Tuning a nanobody against the flagellar chaperone FliS

A tryptophan sits on one helix of FliS, the bacterial flagellar secretion chaperone, offering its broad ring to anything that comes near. Around it lies a mixture of greasy, polar and charged side chains, and this surface is the site for a designed nanobody of 114 residues.

The target sequence: MKDGYTAYQTANIDTADQGKLILIAYDVAIKHCRLALEIFADRTKAEERTKHLFKVQDAVAELMGALRLDVGDIAKNLYRLYEYMNWRLVNAGIKQKPEHVQEVLGYLTDLRGAWKDAVESIKAQKKVSMDNGQPASIAVSG

The starting nanobody: QVQLVETGGGLVQPGGSLRLSCTASGFILEIVVATWYRQAPGKQRELVAVINAVSGEANYTDSVRGRFTISRDNTKNMVYLQMNSLKPEDTAVYYCNVNNGRSWGQGTQVTVSS

Predicted starting complex, target first:
Amino acid sequence: MKDGYTAYQTANIDTADQGKLILIAYDVAIKHCRLALEIFADRTKAEERTKHLFKVQDAVAELMGALRLDVGDIAKNLYRLYEYMNWRLVNAGIKQKPEHVQEVLGYLTDLRGAWKDAVESIKAQKKVSMDNGQPASIAVSG
Amino acid sequence: QVQLVETGGGLVQPGGSLRLSCTASGFILEIVVATWYRQAPGKQRELVAVINAVSGEANYTDSVRGRFTISRDNTKNMVYLQMNSLKPEDTAVYYCNVNNGRSWGQGTQVTVSS
């Protein structure tokens, strides 16, 4: 999972604002995994469960689209992990397999944790530059 | 860039059949997962069928199981949906998606009415 963080940091993290957008995508995916799991067994809420699963898939698609596949094997491996997560999510919806959603939630939680650490490191570096009177552009020009 | 074009829709009577095709063009890594969705006016997009393009494993929602068959041409970037025993509730715009991509085609309209 730490390799997943490196793929984004190496390929695509060149501003703190972009790092926050990736974190938001993880948060959306995690939130909707949890909401889908809460109602998964309730047959009267199948349509609501489907809405949540689609929101997870949409957030994962945003994460996949942000990867730079030309940078190396780490980005490609993370892309394949997202493909696997999509397969699990689609089958969770079709075959009513909440364990698929739980597995995806685990991956997203680990990746989010690694990404949060990266975003906070960049944010702390930007804050130190501003506190020392240096322009934030040094930290952003990458 | 992946571009998706769905074809094969039309107007058909209940009990009839249609075969939908989805052509994927542009940049494509290997197609691993292909899905068909449908969306009726004012309703949320609904999963219909999924296929793992490597293993050939296919799964269907309960409302279409036994009536619809998803398939892929192994030599082409094409995905199909054979729809038999069509019912008025199957009326929708049908969309394909490959590898959870962000690109969507225009879809193809299927109308089942007496």

Every structure here, and every effect on binding, is computed rather than measured. Residues are numbered sequentially along each chain, not by an antibody scheme. Each mutant is compared with the parent, meaning the best design so far. All mutations are in the nanobody, which meets FliS with its framework and its three binding loops, CDR1 to CDR3.

True or false: p.Asn59Glu would cost the nanobody some of its binding to FliS. Prediction: true, much of it is lost. In the parent, Asn59 of CDR2 hydrogen-bonds to the target's Asn91 and Lys95 and rests against Ile94 and Lys95. Glutamate might look like a natural partner for lysine, yet the mutant has no reliable bound arrangement. One inference is that this spot needs asparagine's neutral amide, which can both donate and accept hydrogen bonds.

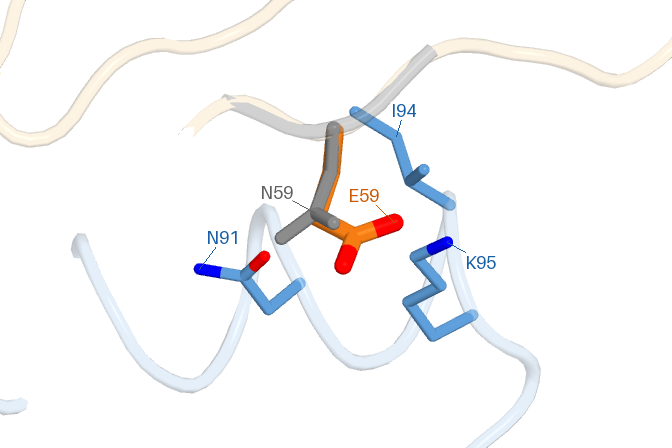
The p.Asn59Glu mutant laid onto the parent's pose, with the old side chain gray, the new one orange, and target residues Asn91, Ile94 and Lys95 blue. The close-ups each come from a single predicted structure, whose polar contacts are dashed; some don't hold up in repeat predictions, and the text doesn't count them.

Does p.Arg102Lys leave the nanobody's affinity intact? Prediction: no, affinity drops. Arg102, in CDR3, lies against the target's Ala61 and Glu62 and forms a salt bridge with that glutamate. Lysine keeps the charge, but the mutant cannot be placed on FliS with confidence. Arginine's longer reach and flat, hydrogen-bonding tip probably matter too.

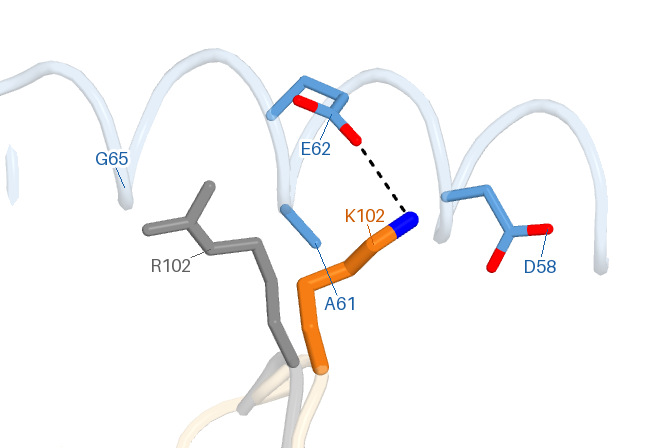
The p.Arg102Lys mutation beside target residues Asp58, Ala61, Glu62 and Gly65.

p.Asn59His: keep or toss, binding-wise? Prediction: toss; binding worsens sharply. Histidine can donate and accept hydrogen bonds, but no convincing complex emerges. Its bulkier ring may be unable to meet the target's Asn91 and Lys95 as asparagine does.

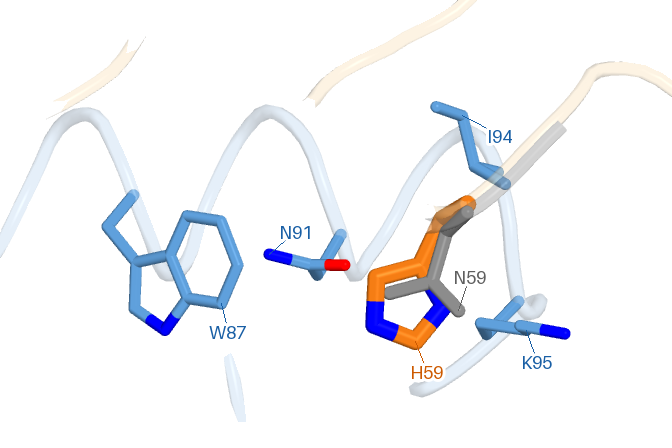
The p.Asn59His mutant laid onto the parent's pose, near target residues Trp87, Asn91, Ile94 and Lys95.

Is the p.Thr35Gly mutant a poorer binder than the parent? Prediction: yes, a far poorer one. Thr35 of CDR1 leans on the target's Val90. Glycine has no side chain to offer, and the mutant's placement becomes uncertain. Lost packing, a looser backbone or both could be responsible.

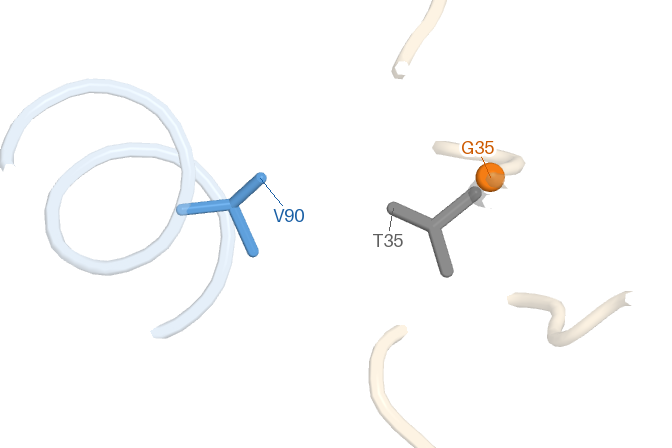
The p.Thr35Gly mutant laid onto the parent's pose, next to target residue Val90.

Is binding preserved, improved or reduced following p.Asn59Asp? Prediction: greatly reduced. Aspartate is nearly the same shape as asparagine, yet it gives no dependable binding mode. Size alone therefore seems insufficient opposite the target's Asn91 and Lys95: the mutation removes a hydrogen-bond donor and adds a charge, and either could hurt.

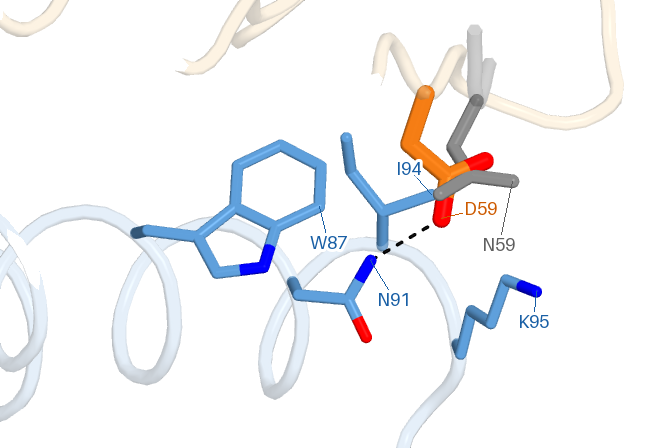
The p.Asn59Asp mutation with target residues Trp87, Asn91, Ile94 and Lys95.

Should p.Gly101Ile go into the affinity-maturation round? Prediction: yes; it seems to boost binding. Neither glycine nor isoleucine at this CDR3 position keeps a steady hold on FliS, so the contacts do not explain the gain. Replacing flexible glycine might settle the loop between the nanobody's Asn100 and Arg102, which do touch the target. This mutant becomes the parent.

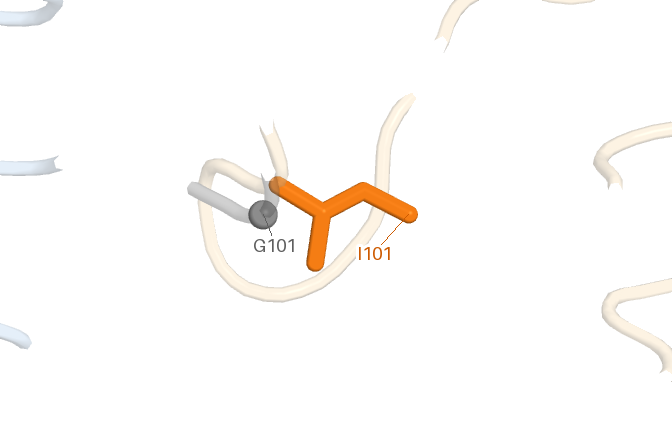
The p.Gly101Ile mutation, with no target residue close enough to draw.

True or false: p.Val50Asp would cost the nanobody some binding. Prediction: true, and the loss is large. Val50 in CDR2 nestles against the target's Trp87, Val90 and Ile94, a hydrophobic patch. With aspartate, the nanobody finds no clear seat. Burying a carboxylate there would probably strip away its water without supplying a partner for the charge.

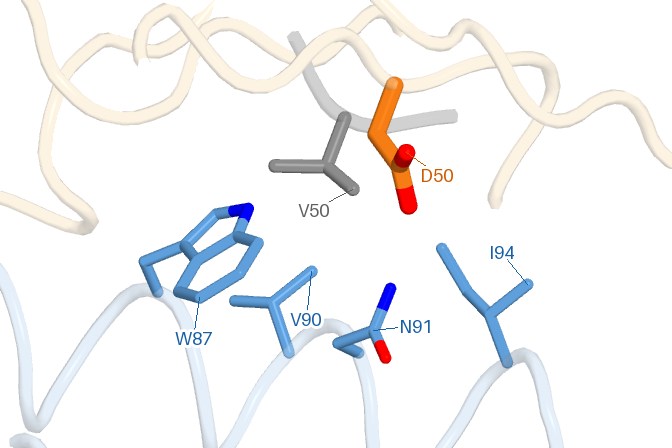
The p.Val50Asp mutation facing target residues Trp87, Val90, Asn91 and Ile94.

Does p.Val32Ser leave affinity unchanged? Prediction: no, affinity actually increases. Val32 in CDR1 presses a nonpolar side chain against the target's Glu83, whereas serine forms a hydrogen bond to it. A small hydroxyl donor is plausibly a better neighbor for a carboxylate. The mutation joins p.Gly101Ile in the parent.

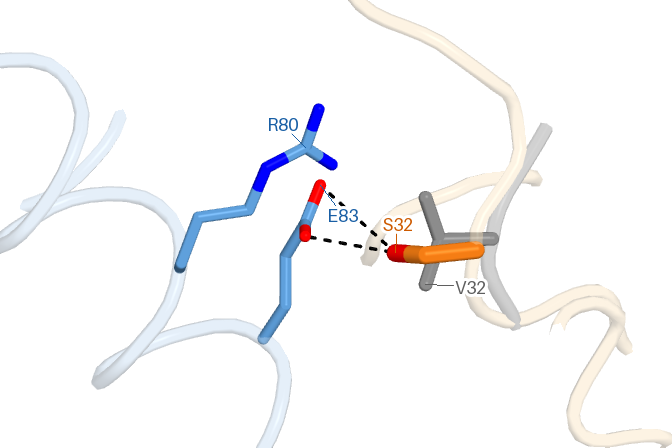
The p.Val32Ser mutation beside target residues Arg80 and Glu83.

p.Asn59Lys: keep or toss? Prediction: toss; binding is much worse. In this parent, Asn59 hydrogen-bonds to the target's Asn91 and touches Ile94 and Lys95. The lysine mutant yields no trustworthy complex. Repulsion from Lys95 could contribute, but acidic replacements also fare badly, so loss of the well-fitting amide is the more consistent reading.

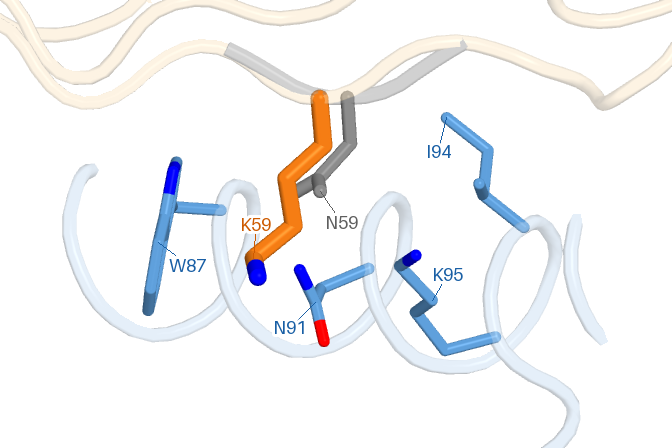
The p.Asn59Lys mutation with target residues Trp87, Asn91, Ile94 and Lys95.

Is the p.Leu29Ile mutant a poorer binder than the parent? Prediction: no, a roughly equivalent one. Leu29 in CDR1 sits against the target's Leu69 and Tyr79, while isoleucine makes no lasting contact. That so little changes suggests this packing contributes only modestly. With no clear gain, the parent keeps leucine.

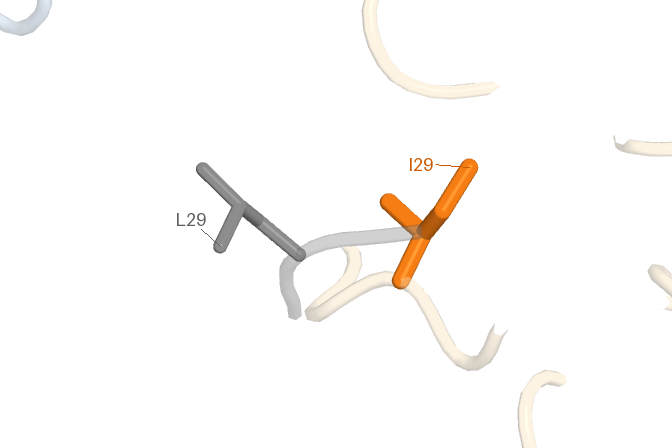
The p.Leu29Ile mutation, with the parent laid onto the mutant's pose and no target residue close enough to draw.

Is binding preserved, improved or reduced following p.Glu30Arg? Prediction: reduced. Glu30 of CDR1 only grazes the target's Glu83. Arginine makes a salt bridge to it, but also brings positive charge near the target's Arg80. Elsewhere, the nanobody's Ser32 and Asn100 gain packing against the target's Glu83 and Gln57, respectively. Repulsion may outweigh these additions, a reminder to check the neighbors of any new salt bridge. Glu30 stays.

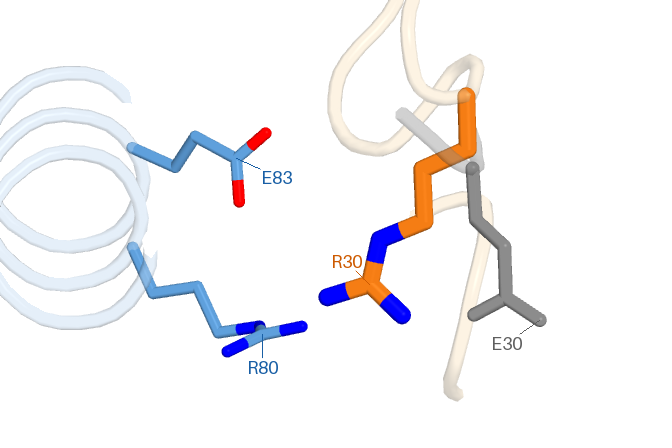
The p.Glu30Arg mutation near target residues Arg80 and Glu83.

Should p.Ile28Thr go into the affinity-maturation round? Prediction: yes; binding seems to improve. Neither side chain at this CDR1 position engages FliS consistently. Over in CDR3, Asn100 gains contact with the target's Ala61, which could reflect a subtle shift in fit, though no direct contact explains the benefit. The mutation is carried forward with p.Val32Ser + p.Gly101Ile.

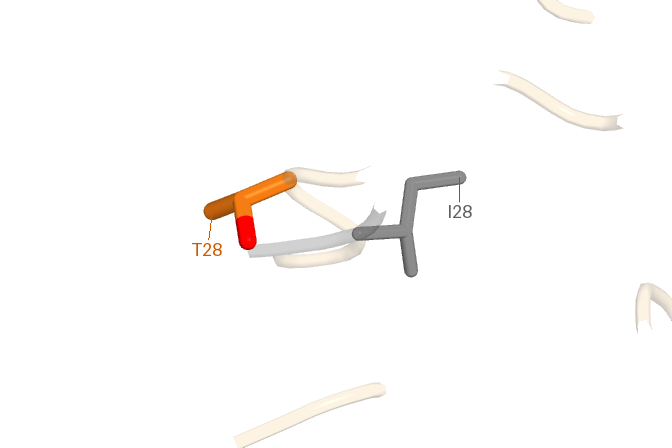
The p.Ile28Thr mutation, with no target residue near enough to show.

True or false: p.Ser32Phe would cost the nanobody some binding. Prediction: true, a great deal. Serine's hydrogen bond to the target's Glu83 gives way to simple packing, and the nanobody's Asn100 loses touch with the target's Ala61. Like valine, phenylalanine has no hydroxyl for the carboxylate, and its bulk may also disturb the surrounding fit.

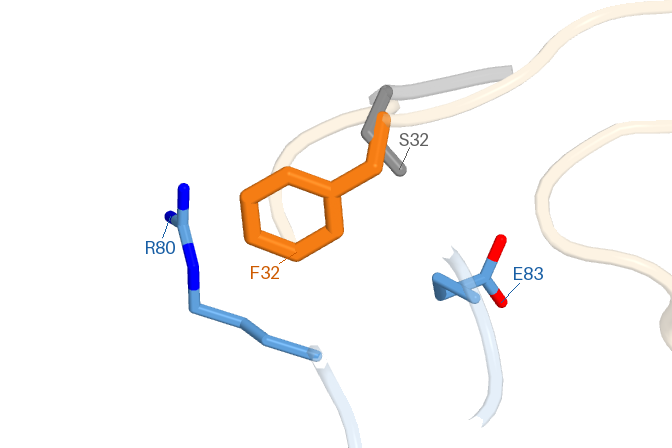
The p.Ser32Phe mutation beside target residues Arg80 and Glu83.

Does p.Asn100Ser leave affinity intact? Prediction: no, affinity drops steeply. Asn100 in CDR3 hydrogen-bonds to the backbone of the target's Gln57 and lies against Ala61 and Asn86. Serine touches Asn86 and hydrogen-bonds to it, but lets go of Gln57 and Ala61. It appears too short to span these separate stretches of helix.

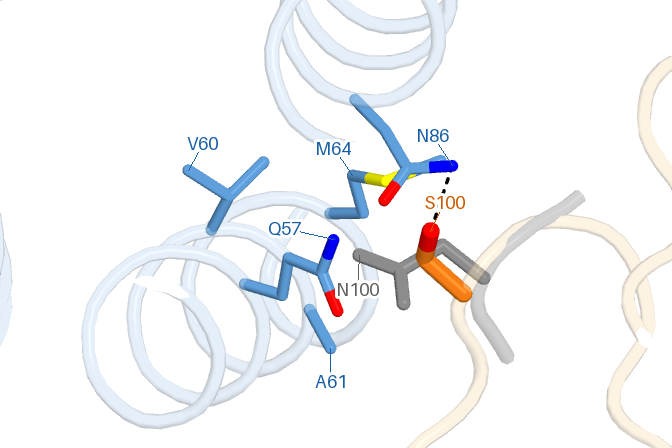
The p.Asn100Ser mutation among target residues Gln57, Val60, Ala61, Met64 and Asn86.

p.Asn59Ala: keep or toss, binding-wise? Prediction: toss; binding worsens greatly. The parent's Asn59 hydrogen-bonds to the target's Asn91 and Lys95, which alanine's methyl group cannot do, and the mutant's position on FliS is unresolved. Since alanine adds neither bulk nor charge, the result suggests that the amide itself is valuable.

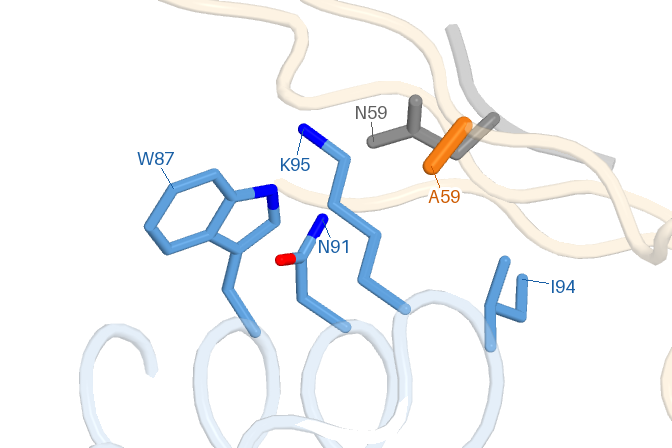
The p.Asn59Ala mutation with target residues Trp87, Asn91, Ile94 and Lys95.

The best design overall is p.Ile28Thr + p.Val32Ser + p.Gly101Ile. It is predicted to bind far better than the starting nanobody, and its interface is modelled with moderate confidence.

The final sequence: QVQLVETGGGLVQPGGSLRLSCTASGFTLEISVATWYRQAPGKQRELVAVINAVSGEANYTDSVRGRFTISRDNTKNMVYLQMNSLKPEDTAVYYCNVNNIRSWGQGTQVTVSS

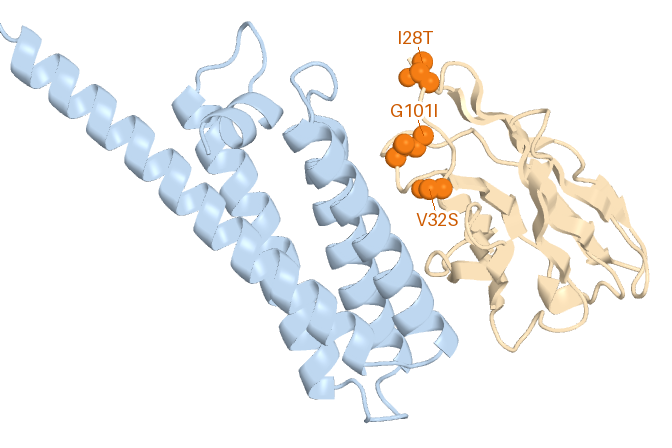
The whole final complex, with FliS pale blue, the nanobody pale orange, and the side chains that differ from the start as orange spheres.

So what does FliS want from a binder? The predictions favor hydrophobic cover for its Trp87, Val90 and Ile94, supplied by the nanobody's Val50 and Thr35 alongside the untested Val33 and Leu47. Around that patch they favor closely matched polar side chains on the nanobody: Asn59 for the target's Asn91 and Lys95, Asn100 for the Gln57 backbone, Arg102 for Glu62, and a small donor, Ser32, for Glu83. The nanobody's Thr28 and Ile101 are preferred despite making no steady contact, while position 29 accepts leucine or isoleucine.

On the nanobody, the predictions argue against aspartate at position 50, glycine at 35, a bulky ring at 32, and arginine at 30 beside the target's Arg80. They also discourage seemingly mild swaps at the polar anchors: lysine does not stand in for Arg102, nor serine for Asn100, and no replacement tried comes close to Asn59.